Student: I'd like to understand the surface of KaiB, a circadian clock protein, that this nanobody covers, and what each swap in the nanobody does there. Here are the two chains, each numbered straight along the sequence as shown.
KaiB, the target: MSVNVNSASDVSTSSKNLHVAGDTPAGTRPMNKPSDQTLQLRLYVAPNSRASTLARRNLETALDILQPHEADVEVVDVTEHPRRAARDGALVTPLLVRVQPEPRRKVGGTLEDQKSLLAVLSGLS
The starting nanobody: QVQLVESGGGLVQAGGSLRLSCAASGRISSNSAVGWFRQAPGKERDIVAAIALRDGTTYYADSVKGRFTISRDNAKNTVYLQMNSLKPEDTAVYYCNARDRSLEYGIVIDSWGQGTQVTVSS

Predicted complex (target, then binder):
């Protein structure tokens, strides 16, 4: 009896796992292409801060340019999450932390140098 | 959501040039980035070049730096990709994309064109 069509949910789940696992399978995709890398970012901000507003906007622009395939971007208010901020060294805000890809990178300030920001987000620096 | 229409694709010999156009059917927000992506048969879609409309910042994939130039004409609401010194490996369907993201509000506005074929013969 081959009336099994339960693959929809299994396939989507398995596909994501298989796609992530190994990443060596068929694809000879360049490892440093923005669309192929998992990008994990935290932007530490302070409320009512012009510098934090500029950093958020500049990060948005860079992400819209690169359009990474998988990106986990979190904006963290240091007054609401002071222990997280301290753990990542965000004693002065704004601070962008690239958690993935390795190595970990930290970029302080308003992120106005878009060329440098794009290099960090694409894994080139 | 704006509609994007690509044009300017075609068949060209290696070493030749083409100019792609991406015309928008409405105002694209100045917070948007407009980019060109390409997809060759059997491969995933890759970024080629992009321009941020707010400040004109451009980005180019390493494989096209020095050969391709992205530009915009605000009066015509159009973004161009000038492709020079074309190689057979540039053969792909080229797509235009406009994206505007707000991390503050957690939204992404994303528009894609239908694509235009570029074929570079050796």

Tutor: The nanobody sits mainly on a KaiB helix running from Arg56 to Leu66. That helix offers greasy side chains (Leu59, Leu63, Ile65, Leu66) beside acidic ones (Glu60, Asp64). Around it lie Gln67, strand residues such as Val73 and Val75, and Gln114 and Leu118 from another helix. The nanobody's third loop covers much of this, with Leu103 among the greasy residues and Arg101 paired with Asp64, while its second loop and Tyr59 lean on Ile65. The structures are modelled, and every effect on binding we discuss comes from a computed interface score, not an experiment.

Student: The first round changes two loops at once: Arg54→Asn in the second and Asp100→Gln in the third. Does this variant show enhanced affinity over the running best, which is still the start?

Tutor: No, its predicted affinity is comparable, so the start stays. Arg54 lies against KaiB's Arg57, an uncomfortable pairing of positive charges, and Asp100 is similarly close to the acidic Asp64. Both clashes of charge go, but Asn54 and Gln100 make only slight contact with KaiB, and Thr57 loses its packing on Ile65 as the pose shifts. Perhaps the gains and losses cancel; the pair can't be separated.

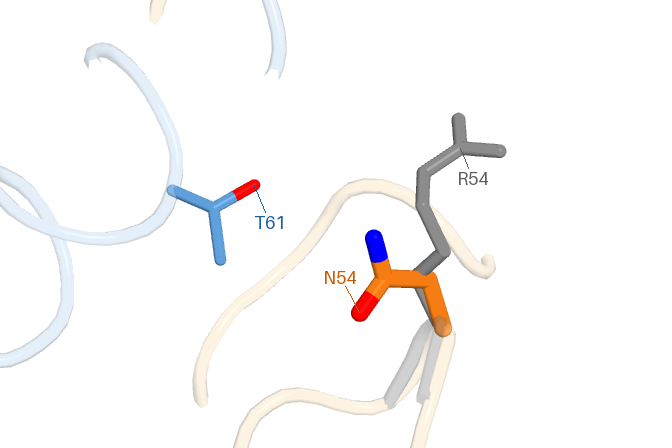
Close-up of Arg54→Asn, with the old side chain in gray, the new one in orange and KaiB's Thr61 in blue. Here and below, any dashes link polar atoms that lie close in one sampled model; the discussion ignores those that don't recur across predictions.

Student: Next is Ala33→Lys, in the first loop. Is the nanobody a worse binder after it than the running best is?

Tutor: Yes, it is predicted to bind far worse, and the start is kept. Ala33 is a tiny side chain resting on KaiB's Asp64 and Ile65. With Lys33 the model can't settle on a trustworthy placement, so no new contacts can be read. A likely reason is size: a long side chain has to fit where a methyl group sat.

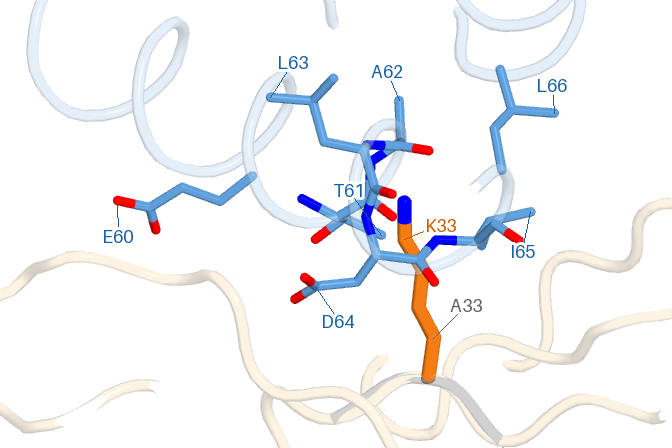
Close-up of Ala33→Lys beside KaiB residues from Glu60 to Leu66.

Student: I only have budget for variants that improve binding. Does Asn97→Ser, at the beginning of the third loop, qualify?

Tutor: It doesn't; predicted binding goes down, and the start remains the running best. Asn97 hydrogen-bonds to KaiB's Gln67. The pose with Ser97 is too uncertain to show what replaces that bond, but Ser is shorter, and may simply not reach Gln67.

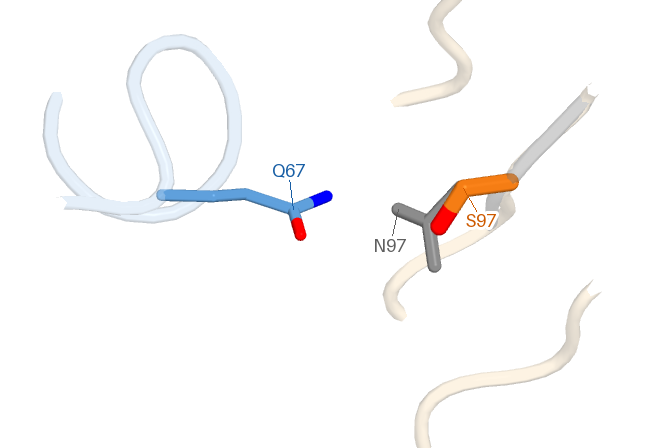
Close-up of Asn97→Ser and KaiB's Gln67.

Student: Now Arg54→Gly comes together with Tyr59→Met, just past the second loop. Does the double variant show enhanced affinity over the running best?

Tutor: No, diminished, according to the prediction, so it isn't carried forward. Gly54 has no lasting contact with KaiB. Tyr59 packs on Ile65, Leu66 and Leu118; Met59 keeps the first two and loses Leu118. That lost greasy contact may contribute, but the round doesn't show how much of the drop belongs to either swap.

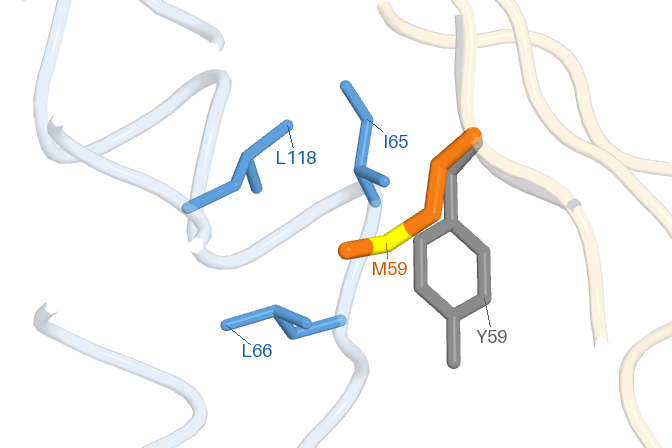
Close-up of Tyr59→Met with KaiB's Ile65, Leu66 and Leu118.

Student: The third loop again: Arg99→Lys with Glu104→Leu. Is this a worse binder than the running best?

Tutor: No, it is predicted to bind better, and it becomes the running best. Lys99 keeps what Arg99 had, packing on Asp64 and Gln67 and a hydrogen bond to Gln67, and adds a salt bridge to KaiB's Asp23. Glu104 only grazed Arg56 and Glu60, whereas Leu104 packs on Arg56. Either new contact could help, and since the swaps came together, neither gets sole credit.

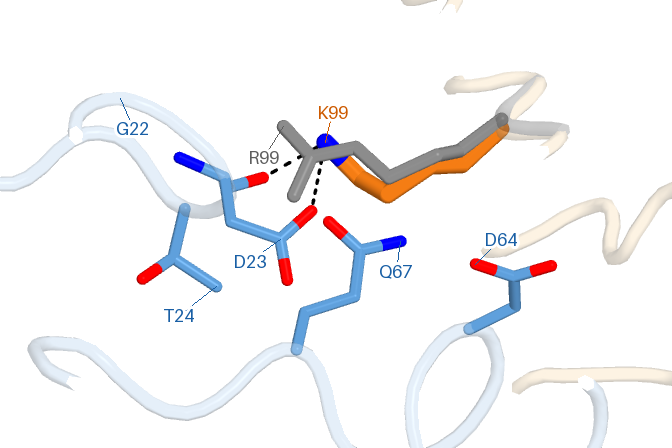
Close-up of Arg99→Lys near KaiB's Asp23, Asp64 and Gln67.

Student: So Lys99 and Leu104 are now in place. With the same budget rule, does Lys99→Tyr plus Leu103→His qualify?

Tutor: It doesn't; predicted binding falls sharply, and the running best stands. Lys99 gives up its positive charge near Asp23 and Asp64. Leu103 is packed among Arg56, Leu59, Glu60, Leu63, Val73 and Val75, and its backbone also bonds to Glu60. No reliable pose emerges for the variant. A more polar His in that largely greasy setting is a plausible problem, though the loss of Lys99 could matter as much.

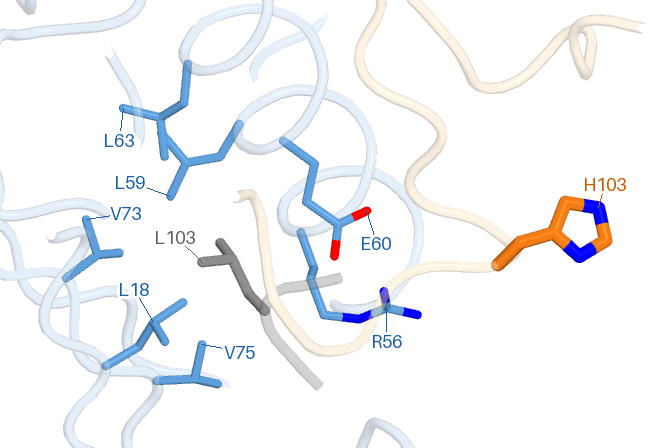
Close-up of Leu103→His among KaiB residues including Leu59, Leu63, Val73 and Val75.

Student: A single swap in the second loop: Thr57→Asn. Does it show enhanced affinity over the running best?

Tutor: No, strongly diminished in the prediction, so Thr57 stays. Thr57 packs on KaiB's Gln114, and Asn57 scarcely meets it. The damage spreads as the pose moves: Ala33 loses Ile65, Tyr59 loses Leu66, and Arg101 loses its backbone hydrogen bond to Asp64. Asn's more polar side chain, lacking Thr's methyl group, may pack less well here.

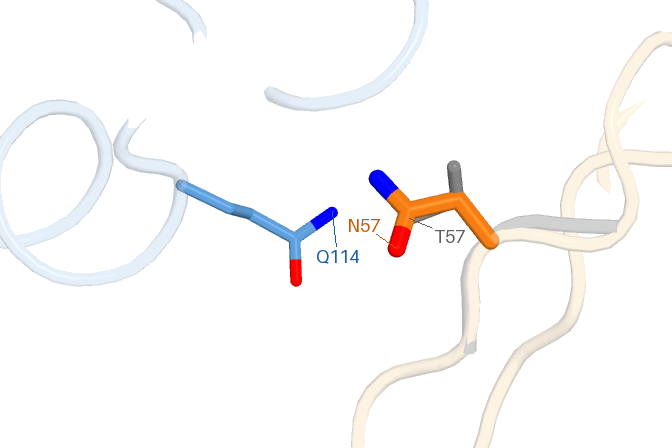
Close-up of Thr57→Asn and KaiB's Gln114.

Student: Asp55→Asn in the second loop and Tyr105→Glu in the third are tried together. Is the result a worse binder than the running best?

Tutor: No, it is expected to bind better, and both swaps are carried forward. The contacts don't really say why. Asp55 only brushes Gln114; Asn55 brushes Gln114 and Asn58. At position 105, neither Tyr nor Glu holds a steady contact with KaiB. The pose shifts a little, but which swap helps remains open.

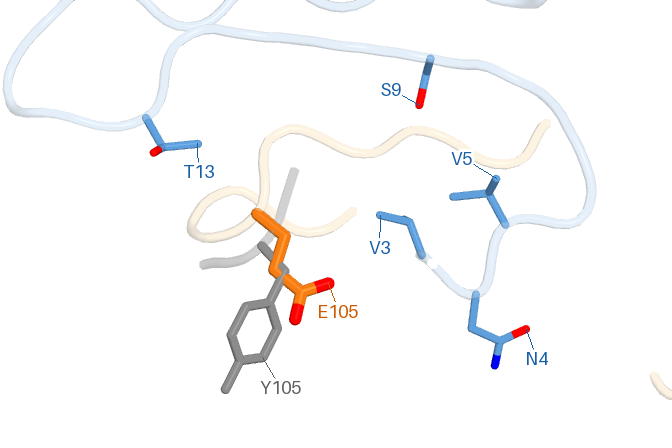
Close-up of Tyr105→Glu with nearby KaiB residues, including Val3, Asn4 and Thr13.

Student: Back to two earlier positions, with Ala33→Tyr and Asn97→Thr. Does that pair qualify for my improvements-only budget?

Tutor: It doesn't; predicted binding goes down by a wide margin, and the running best is unchanged. Again there is no dependable pose. Tyr33 is far bulkier than the Ala that rests on Asp64 and Ile65, which fits the result with Lys33. Thr97 replaces the Asn that bonds to Gln67, and it too is shorter. Both swaps are suspects, and this round can't divide the blame.

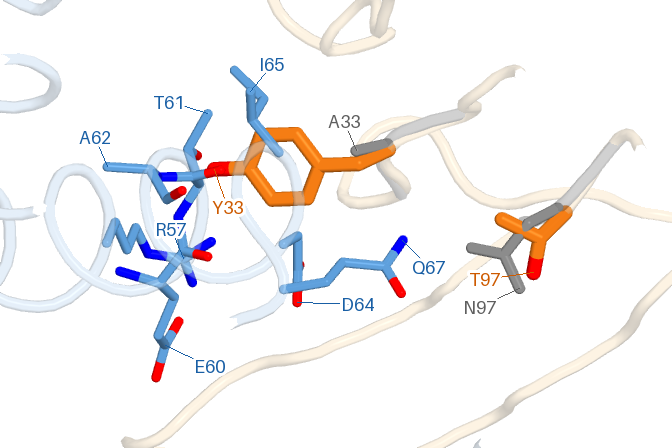
Close-up of Ala33→Tyr and Asn97→Thr, with KaiB's Asp64, Ile65 and Gln67 among the residues drawn.

Student: Glu105 is now part of the running best. Does Glu105→Leu show enhanced affinity over it?

Tutor: No, comparable, so Glu105 is kept. Leu105 finds no steady partner on KaiB either, so trading charge for grease has little to act on. Lys99 does lose its hydrogen bond to Gln67 in the shifted pose, yet the predicted affinity hardly moves.

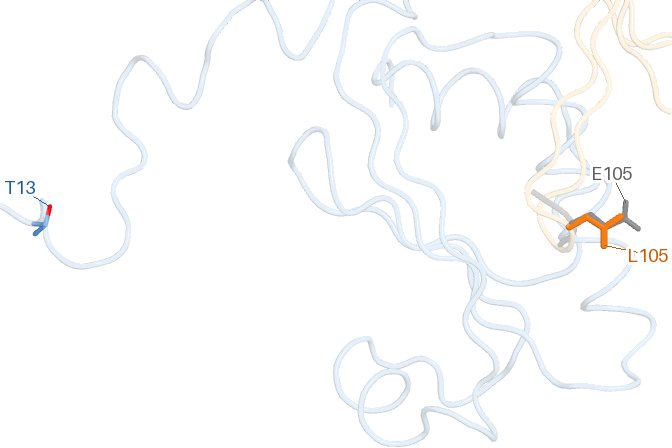
Close-up of Glu105→Leu and KaiB's Thr13.

Student: Asp100 returns, this time alone, as Asp100→Arg. Is the nanobody a worse binder for it?

Tutor: No, the model has it binding better, and Arg100 joins the running best. Asp100 put a negative charge close to KaiB's Asp64. Arg100 touches Asp64 only lightly, but its charge is now opposite, so relief from repulsion is the likely benefit. Here the swap stands alone, so the gain belongs to it.

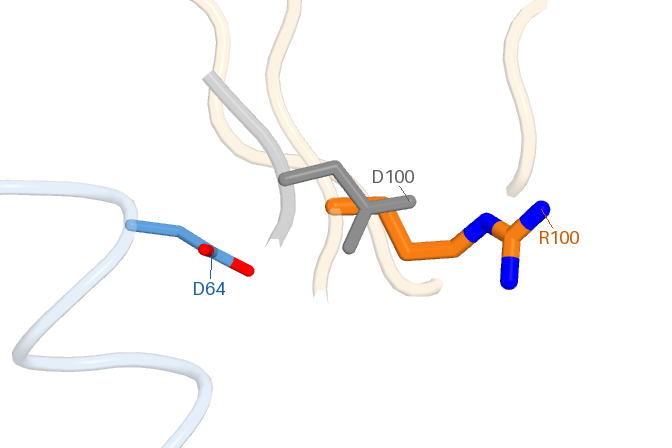
Close-up of Asp100→Arg facing KaiB's Asp64.

Student: Next, Ala33→Leu is paired with Ser102→Lys in the third loop. Does it qualify as an improvement?

Tutor: It doesn't; predicted binding drops heavily, and neither swap is kept. Ser102 makes only light contact with Leu18 and Glu60, while Ala33 still packs on Asp64 and Ile65. The variant's pose can't be trusted. Leu33 is greasy, unlike Lys, yet it is also larger than Ala, so crowding remains a reasonable suspicion. Lys102 may share the blame.

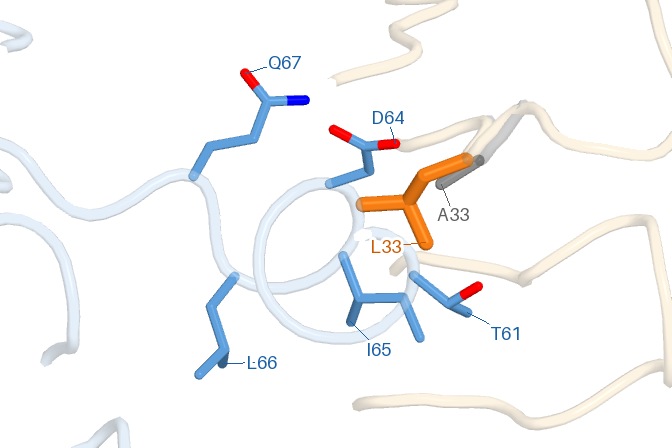
Close-up of Ala33→Leu with KaiB residues including Asp64, Ile65 and Leu66.

Student: What about Arg101→Tyr, in the middle of the third loop? Does it show enhanced affinity over the running best?

Tutor: No, greatly diminished by the prediction, so Arg101 stays. Arg101 packs on Leu18, Glu60, Leu63 and Asp64, forms a salt bridge with Asp64, and bonds to it through its backbone as well. Tyr101 leaves the model without a confident arrangement. Tyr can pack, but it has no positive charge to offer Asp64, which probably costs a good deal.

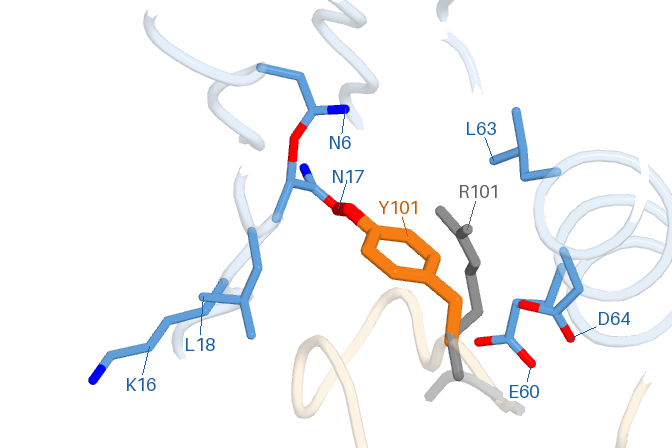
Close-up of Arg101→Tyr with KaiB's Leu18, Glu60, Leu63 and Asp64 among the residues drawn.

Student: And Thr57→Gln with Arg101→Phe: is that a worse binder than the running best?

Tutor: Yes, much worse, the prediction says, and the running best holds. Thr57 packs on Ile65 and Gln114, and Arg101 has the contacts we just went through. The variant's own contacts can't be read with any confidence. Phe101, like Tyr101, lacks the charge for Asp64, and Gln57, like Asn57, is more polar than Thr. Their shares can't be told apart.

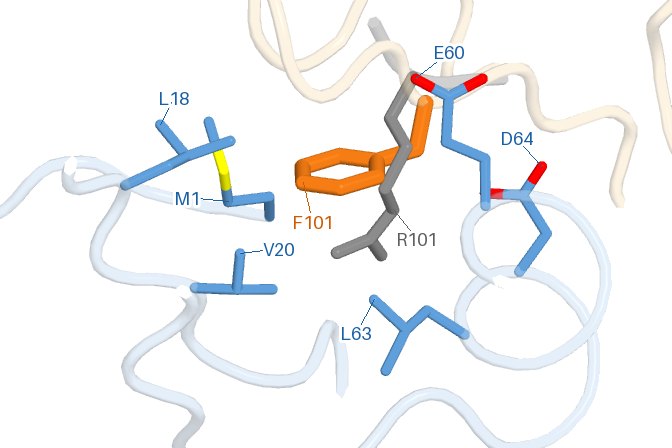
Close-up of Arg101→Phe near KaiB residues including Leu18, Glu60 and Asp64.

Student: Then there is Lys99→Tyr with Arg100→Thr. Does this one qualify for the budget?

Tutor: It doesn't; predicted binding goes down a long way, and the running best is retained. Tyr99 still packs on Asp64 and Gln67 but loses the hydrogen bond to Gln67. Thr100 grazes Asp64 much as Arg100 did. Nearby, Arg101 loses its salt bridge to Asp64 and its packing on Glu60 and Asp64. Two positive charges beside acidic Asp64 have gone, a likely handicap, though the swaps can't be ranked.

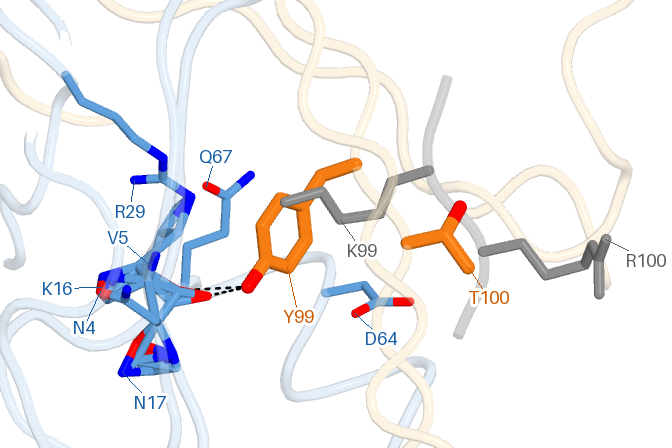
Close-up of Lys99→Tyr and Arg100→Thr, with KaiB's Asp64 and Gln67 among the residues drawn.

Student: Where does that leave the design?

Tutor: The overall best is the running best that gained Arg100. It carries Asn55, Lys99, Arg100, Leu104 and Glu105, and is predicted to bind far better than the start.
The final nanobody: QVQLVESGGGLVQAGGSLRLSCAASGRISSNSAVGWFRQAPGKERDIVAAIALRNGTTYYADSVKGRFTISRDNAKNTVYLQMNSLKPEDTAVYYCNAKRRSLLEGIVIDSWGQGTQVTVSS

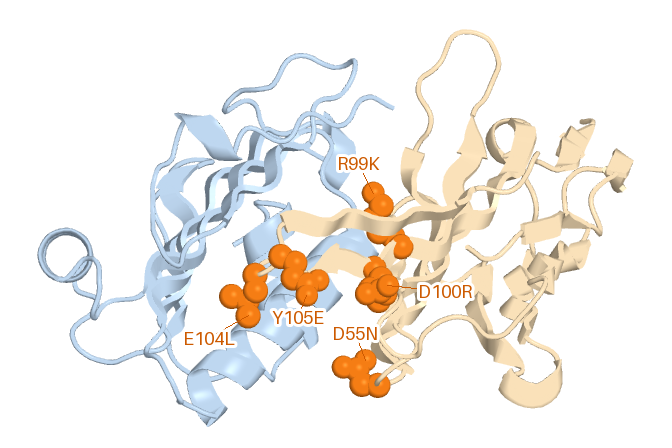
The whole final complex, KaiB in pale blue and the nanobody in pale orange, with side chains that differ from the start as orange spheres.

Student: So what does this KaiB surface want from a binder?

Tutor: The predictions favor positive charge facing Asp64. Arg101 is the clearest case, since Tyr alone there is very costly. Arg beats Asp at 100, and Lys99 looks useful, though its replacement by Tyr was never tried alone. The salt bridge to Asp23 is absent from the final pose, so don't lean on it.

They also favor a small residue at 33, where Ala rests on Asp64 and Ile65: Lys alone fails badly, and Tyr and Leu fail in company. Keep Thr at 57 against Ile65 and Gln114, and Asn at 97 to reach Gln67. Greasy side chains seem to suit 103 and 104, and Tyr59 covers Ile65, Leu66 and Leu118, but those positions were only changed alongside others. At 105, Glu and Leu come out even. Above all, avoid acidic side chains near Asp64, bulk at 33, and the loss of Arg101's charge.